# Fitting a minibinder to a Ner winged helix domain

One serine, set in a helix of the target, lies directly against the strands of our starting binder. The target is a Ner winged helix-turn-helix DNA-binding domain-containing protein from Rhodobacterales, and its partner is an 89-residue minibinder. Every structure and outcome here is computed, and none is measured.

Target sequence: MRHNDIPIDRARHARIKCELEIRGLKLTDLAQRIGVGASAVSSVSLGKSRSEKIEKYLASVLNQSVEELFPERYAQSEVAEEQSPGNAVNP

Starting binder: GSERYKADVWVDDDVLNVVYYKRGKGYLIGIDIYVVDGEIVIMRSIMDYEDMPEYEFDEEEFIRAAKEVGISEENARKLAELVKKAIAQ

This is the structural model for those sequences.
């Protein structure tokens, strides 16, 4: 198993679908735009699987960064400056 | 004995999703089943992840899910047989 720490997050999935509905989109529309199966997009949105390509596309459609949408996956690579002890004294 | 077919089955955005492990290949297969203009569309794709489905395939739940997305019970039963064959391979 290569990525065994992806959590299932039904609350995030529900949020993603709500935001897509506001934009007149379904997960199948995104799958077609990306060139993948609908099960793959649904699986990534639920947190059942990982795909950087799908995760970035979801974030882009929702006008969010991947760090905002999938903080458990991207926090280390994008928030290294905030984890610095020096930043605690530099507001 | 009992033979177990492991596959995750769920409905999302009017798509019936089935994900199962492809025996002998080392990857997961996703099957997307939905209706467009009265026609049943079935798409198969390779999934990038190694997480194994934890649920045994439940034919009656599959049939209920298929009806939920607008597939007749008769066609749902035919599809269930095809899915079981795919999982068993």
């Amino acid at each position: 198993m290569r990525h065994n720490d992806i959590p299932i997050d039904r609350a995030r999935h529900a949020r993603i679908k709500c935001e897509l509905e506001i934009r007149g989109l379904k997960l199948t529309d995104l799958a077609q735009r990306i060139g993948v199966g609908a099960s793959a997009v649904s699986s990534v949105s639920l947190g059942k699987s990982r795909s950087e390509k799908i995760e970035k596309y979801l974030a882009s459609v929702l006008n969010q960064s991947v760090e905002e949408l999938f903080p458990e996956r991207y926090a280390q690579s994008e928030v290294a400056e905030e984890q610095s002890p020096g930043n605690a004294v530099n507001p | 004995g009992s033979e177990r077919y492991k596959a995750d089955v769920w409905v999302d955005d009017d798509v019936l999703n089935v994900v199962y492990y492809k025996r002998g290949k080392g990857y997961l297969i996703g099957i997307d089943i939905y209706v467009v203009d009265g026609e049943i569309v079935i798409m198969r794709s390779i999934m990038d992840y190694e997480d194994m489905p934890e649920y045994e395939f439940d034919e009656e739940e599959f049939i209920r899910a298929a009806k939920e997305v607008g597939i007749s019970e008769e066609n749902a039963r035919k599809l269930a047989e095809l899915v079981k064959k795919a999982i068993a391979q």

That serine is S39. We compare each candidate with the baseline, the best design so far. Edits are always in the binder, and the residues they touch are the target's.

## The strands and their neighboring loop

We begin with M52Y, at a loop methionine with no lasting target contact. The candidate ranks better and becomes the baseline. Tyrosine rests against target K48 and S49, so its broad ring probably adds useful packing.

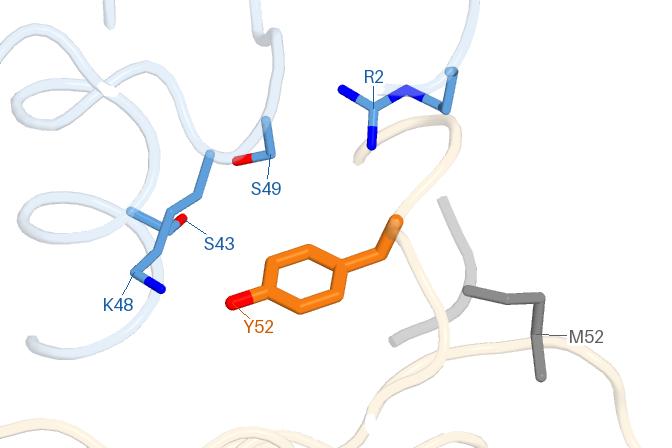
M52Y near target K48 and S49, with the old binder overlaid on the new pose: old side chain gray, new orange, target blue. Here and below, any dashes link polar atoms that lie close in one sampled model; only those that persist from model to model count as bonds in the text.

On the fourth strand, M47S replaces a methionine lying against target S39 and A40. Computed binding goes down. Serine only grazes A40, and binder N17 loses its hydrogen bond to S39. The short side chain seems unable to cover this patch.

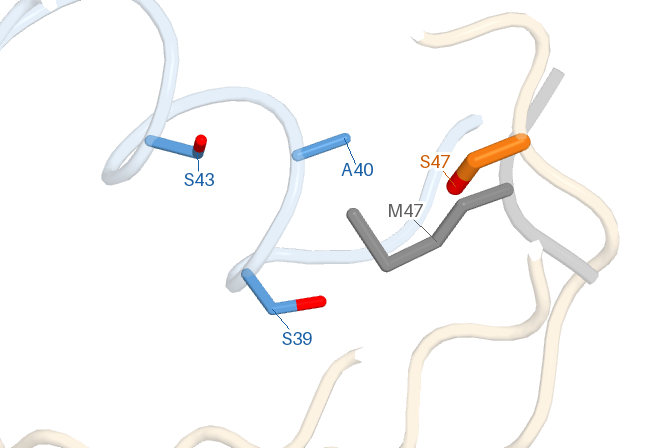
M47S beside target S39, A40 and S43.

N17H changes that second-strand asparagine, which touches and hydrogen-bonds to target S39. It ranks higher, and we keep it. Histidine spans A38, S39 and S42, suggesting that wider packing outweighs the lost bond.

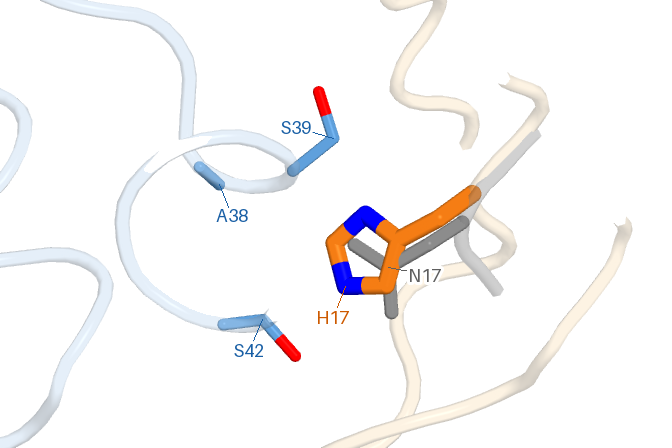
N17H facing target A38, S39 and S42.

Now H17G removes the ring from target A38, S39 and S42. This ranks far lower. Glycine hardly reaches S39, the binder shifts, and its W10 leaves target L46 and K48. The ring may help seat the whole sheet.

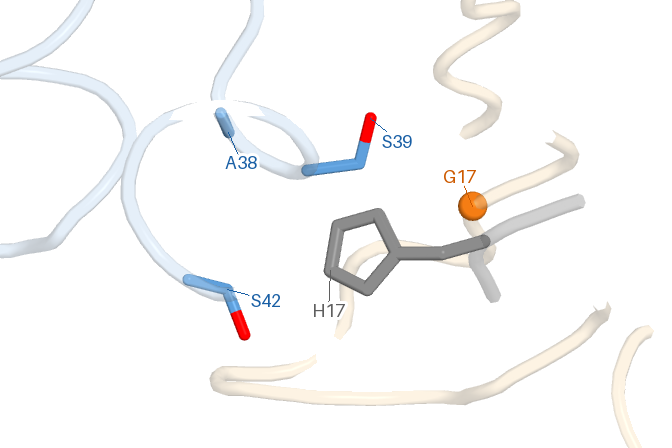
H17G with target A38, S39 and S42.

Next we pair M47I, over target S39 and A40, with Y52N, over K48 and S49. Computed binding drops sharply. In a shifted pose, isoleucine keeps only A40 and asparagine finds no stable partner. Either loss of packing could be responsible.

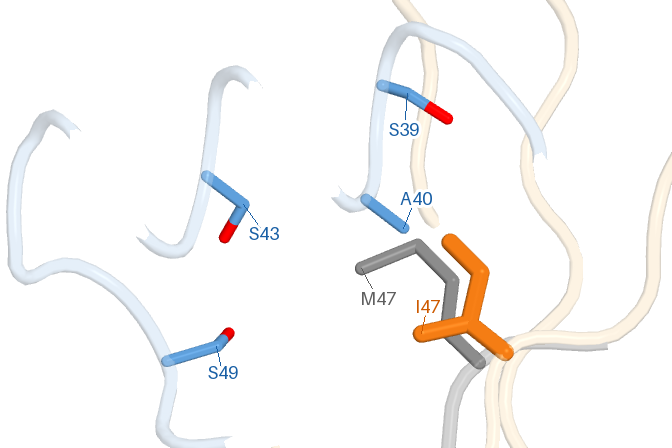
M47I near target S39, A40, S43 and S49.

## Around the target's lysines and serines

Consider D12L, G30F, Y49A and Y52K together. Binder D12 hydrogen-bonds to target H13 and S42 and forms a salt bridge with K17. Binder G30 brushes S39, Y49 touches S49 and R50, and Y52 touches K48 and S49. The candidate ranks far worse. It cannot be placed reliably on the target, so contacts cannot tell us why.

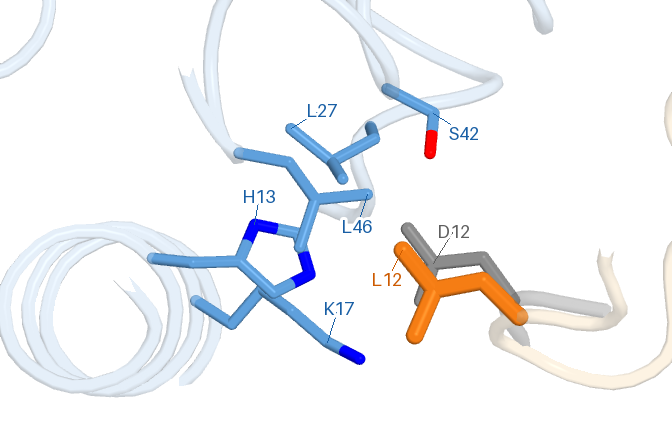
D12L overlaid on the earlier design's pose, near target H13, K17 and S42.

P53E replaces a loop proline that has no regular partner. The edit is predicted to weaken binding. Glutamate skims target N4 and D5, while binder Y52 loses its packing and Y49 leaves R50. Perhaps proline's rigidity helps position this version of the loop.

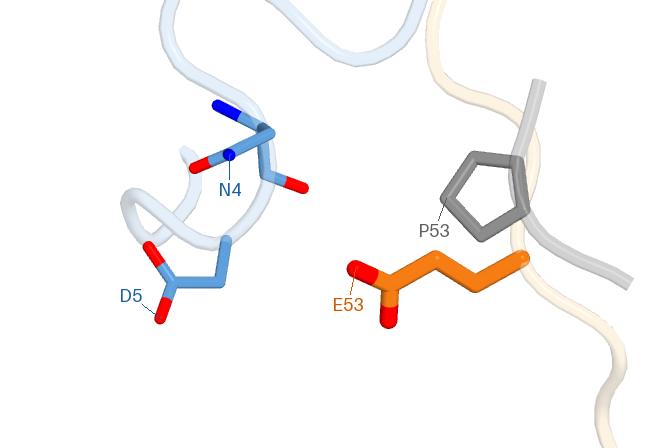
P53E beside target N4 and D5.

On the first strand, D8Q changes an aspartate paired with target K48, and W10Y changes a tryptophan covering S39, S42, S43, L46 and K48. Together they rank much lower. The pose moves, and the salt bridge becomes a hydrogen bond. Tyrosine preserves tryptophan's hydrogen bond to S42 but packs only against L46. Both charge and ring size may matter.

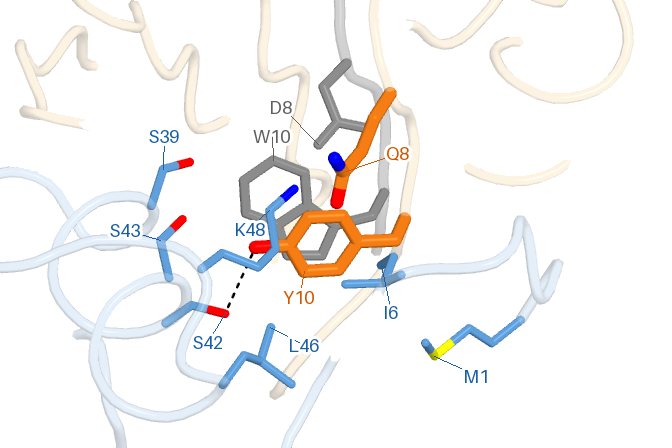
W10Y and D8Q near target S42, L46 and K48.

D12L now comes with D51N. Binder D12 engages target H13, K17 and S42, whereas D51 just brushes N4. Computed binding falls steeply. Leucine nestles against H13, L27, S42 and L46, and N51 makes no lasting contact. Losing the polar bonds of D12 is the likelier cause, though that edit is not isolated.

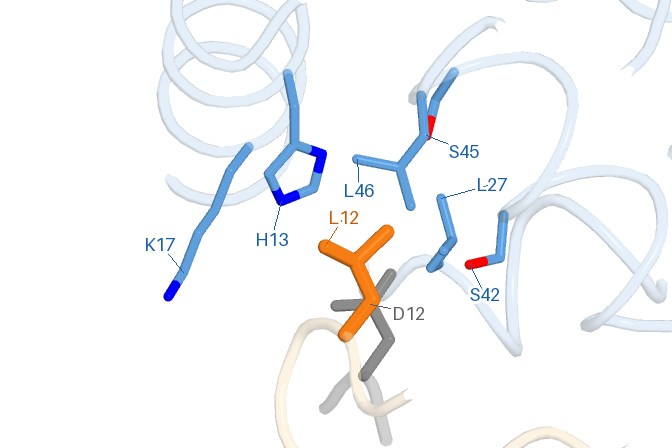
D12L among target H13, K17, L27, S42 and L46.

Next door, D13A replaces a loop aspartate that also forms a salt bridge with target K17. It ranks worse. Alanine touches L27, which apparently does not repay the lost charge pair.

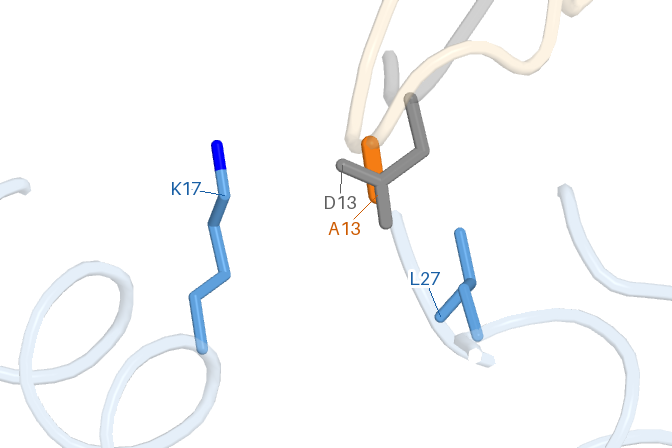
D13A with target K17 and L27.

## The start of the serine-bearing helix

Binder D32, on the third strand, hydrogen-bonds to target S39 and to the backbone of A38 and S39. Binder S45 lightly touches G37 and S39. With D32H and S45Q, the candidate ranks far lower. The binder shifts, histidine lies against G37 and A38, and glutamine bonds to the G37 backbone. Aspartate suits the exposed amides at the start of a helix, so its loss plausibly contributes.

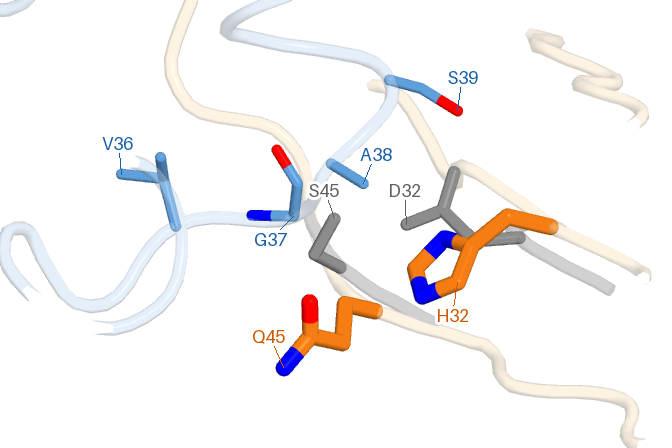
D32H and S45Q near target G37, A38 and S39.

M47L returns us to the methionine over target S39 and A40. Computed binding goes down. The pose changes, and leucine retains only A40. Serine, isoleucine and leucine all lose S39, which suggests that methionine's flexible reach matters.

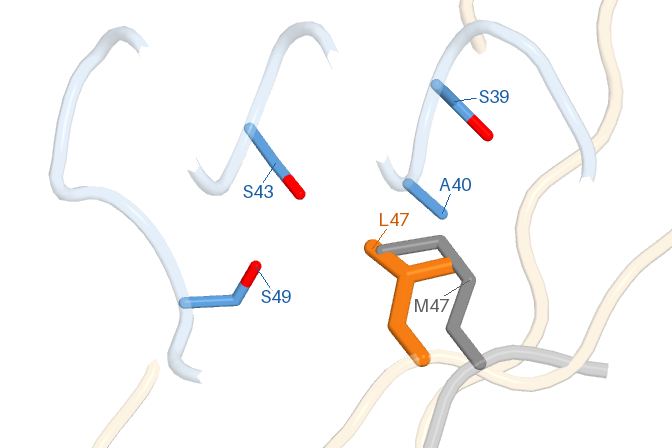
M47L beside target S39 and A40.

## Loop against loop

Y52M restores methionine where tyrosine meets target K48 and S49. It ranks lower. Methionine again finds no steady partner, and the binder moves. Its E50 gains a salt bridge to target R50, seemingly too little to replace the ring.

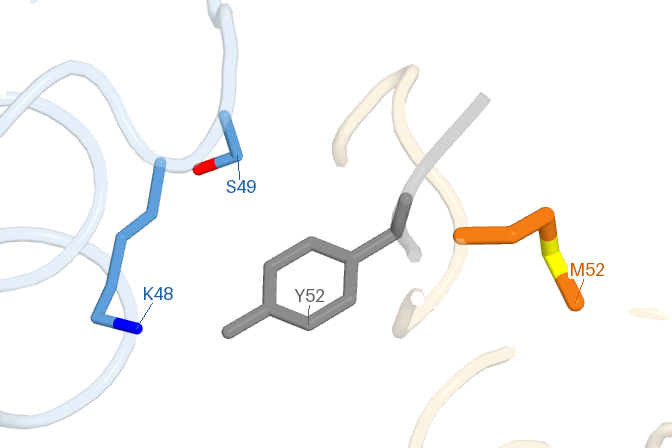
Y52M near target K48 and S49.

Now take Y49E, D51E, P53E and E68A. Binder Y49 rests on target S49 and R50, D51 grazes N4, and neither P53 nor the helical E68 has a lasting contact. The combination is predicted to strengthen binding and becomes the baseline.

Binder E49 touches target A40, S49, R50 and S51, E51 forms a salt bridge with R50, and E50 gains a backbone-to-backbone hydrogen bond with R50. Binder E53 only skims K48, and A68 has no partner. Engaging the arginine probably helps, but we cannot credit a single edit, and P53E alone ranks worse.

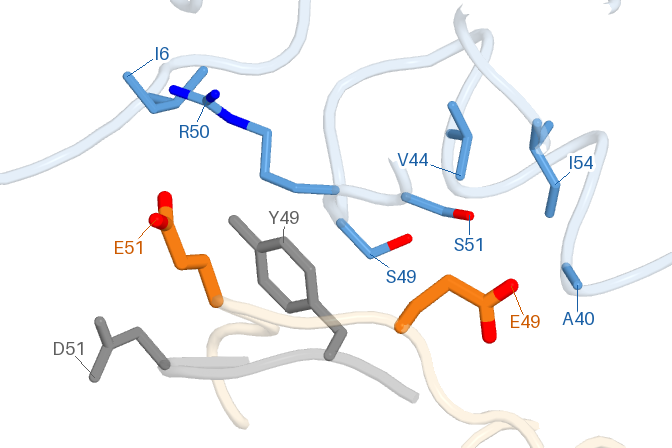
Y49E and D51E with target A40, S49, R50 and S51.

E49Q and E51V neutralize the glutamate against target A40, S49, R50 and S51 and the one paired with R50. Computed binding goes up, and both edits stay. Glutamine hydrogen-bonds to S43, S49 and the A40 backbone, while valine merely brushes K48 and S49. Binder Y52 gains a backbone bond to K48. An amide can donate hydrogen bonds as well as accept them, which may more than offset the lost salt bridge.

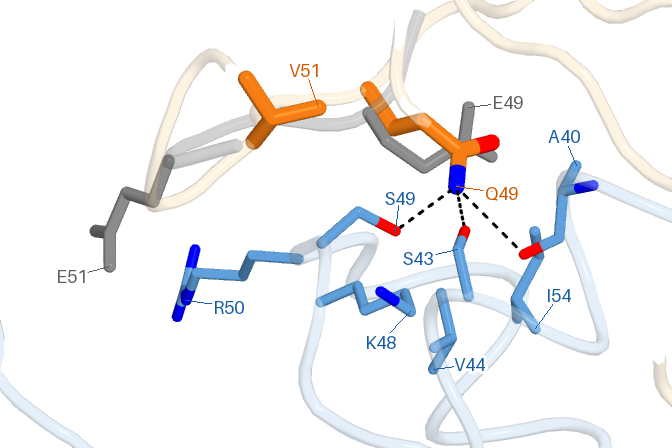
E49Q and E51V near target A40, S43, K48, S49 and R50.

Another candidate combines E3K, Q49Y, V51P and Y52E. Binder E3 has no steady partner, Q49 and V51 make the contacts just described, and Y52 covers target G47, K48 and S49. It ranks far worse.

Tyrosine at 49 touches A40, S43 and S49 without glutamine's hydrogen bonds. Binder E52 keeps the backbone bond and pairs with R50, but leaves G47 and S49. Contacts at binder positions 3 and 51 are unchanged, so the losses at 49 and 52 are the likelier explanation.

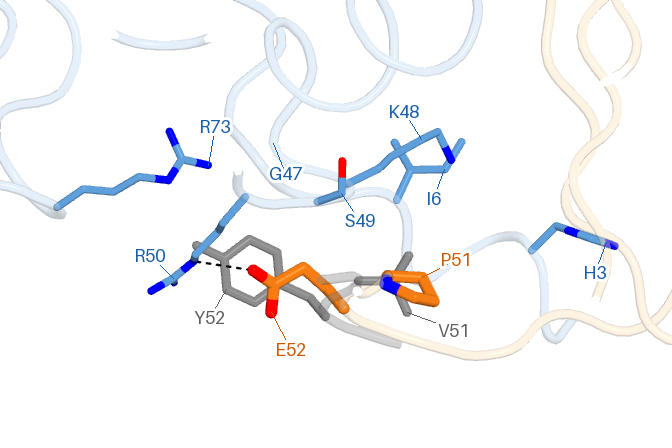
Y52E and V51P near target G47, K48, S49 and R50.

## The whole interface

The best design is the baseline reached with E49Q and E51V. Relative to the start, it carries N17H, Y49Q, D51V, M52Y, P53E and E68A. It ranks far better, and its interface is confidently predicted.

Final binder: GSERYKADVWVDDDVLHVVYYKRGKGYLIGIDIYVVDGEIVIMRSIMDQEVYEEYEFDEEEFIRAAKAVGISEENARKLAELVKKAIAQ

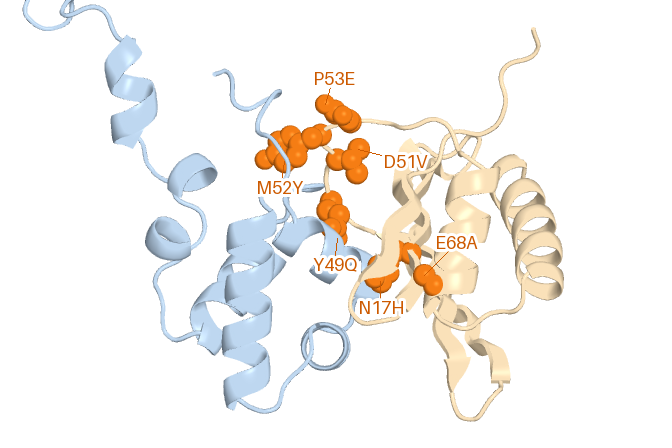
The final complex, with the target pale blue, the binder pale orange and side chains that differ from the start as orange spheres.

So what does this target want? The predictions favor aspartates at binder positions 8, 12 and 13, facing target K48 and K17, and at 32, against the backbone of A38 and S39. Over the serine-bearing helix, they favor side chains with breadth or reach: binder W10, H17 and M47. In the binder's loop, they favor a hydrogen-bonding amide at 49, an aromatic ring at 52, and backbone bonds to target K48 and R50.

The evidence is most direct at positions 13, 17, 47 and 52, where single edits test it. The predictions argue against shrinking the packing residues, putting branched side chains at 47, or trading well-placed polar bonds for hydrophobic contact alone.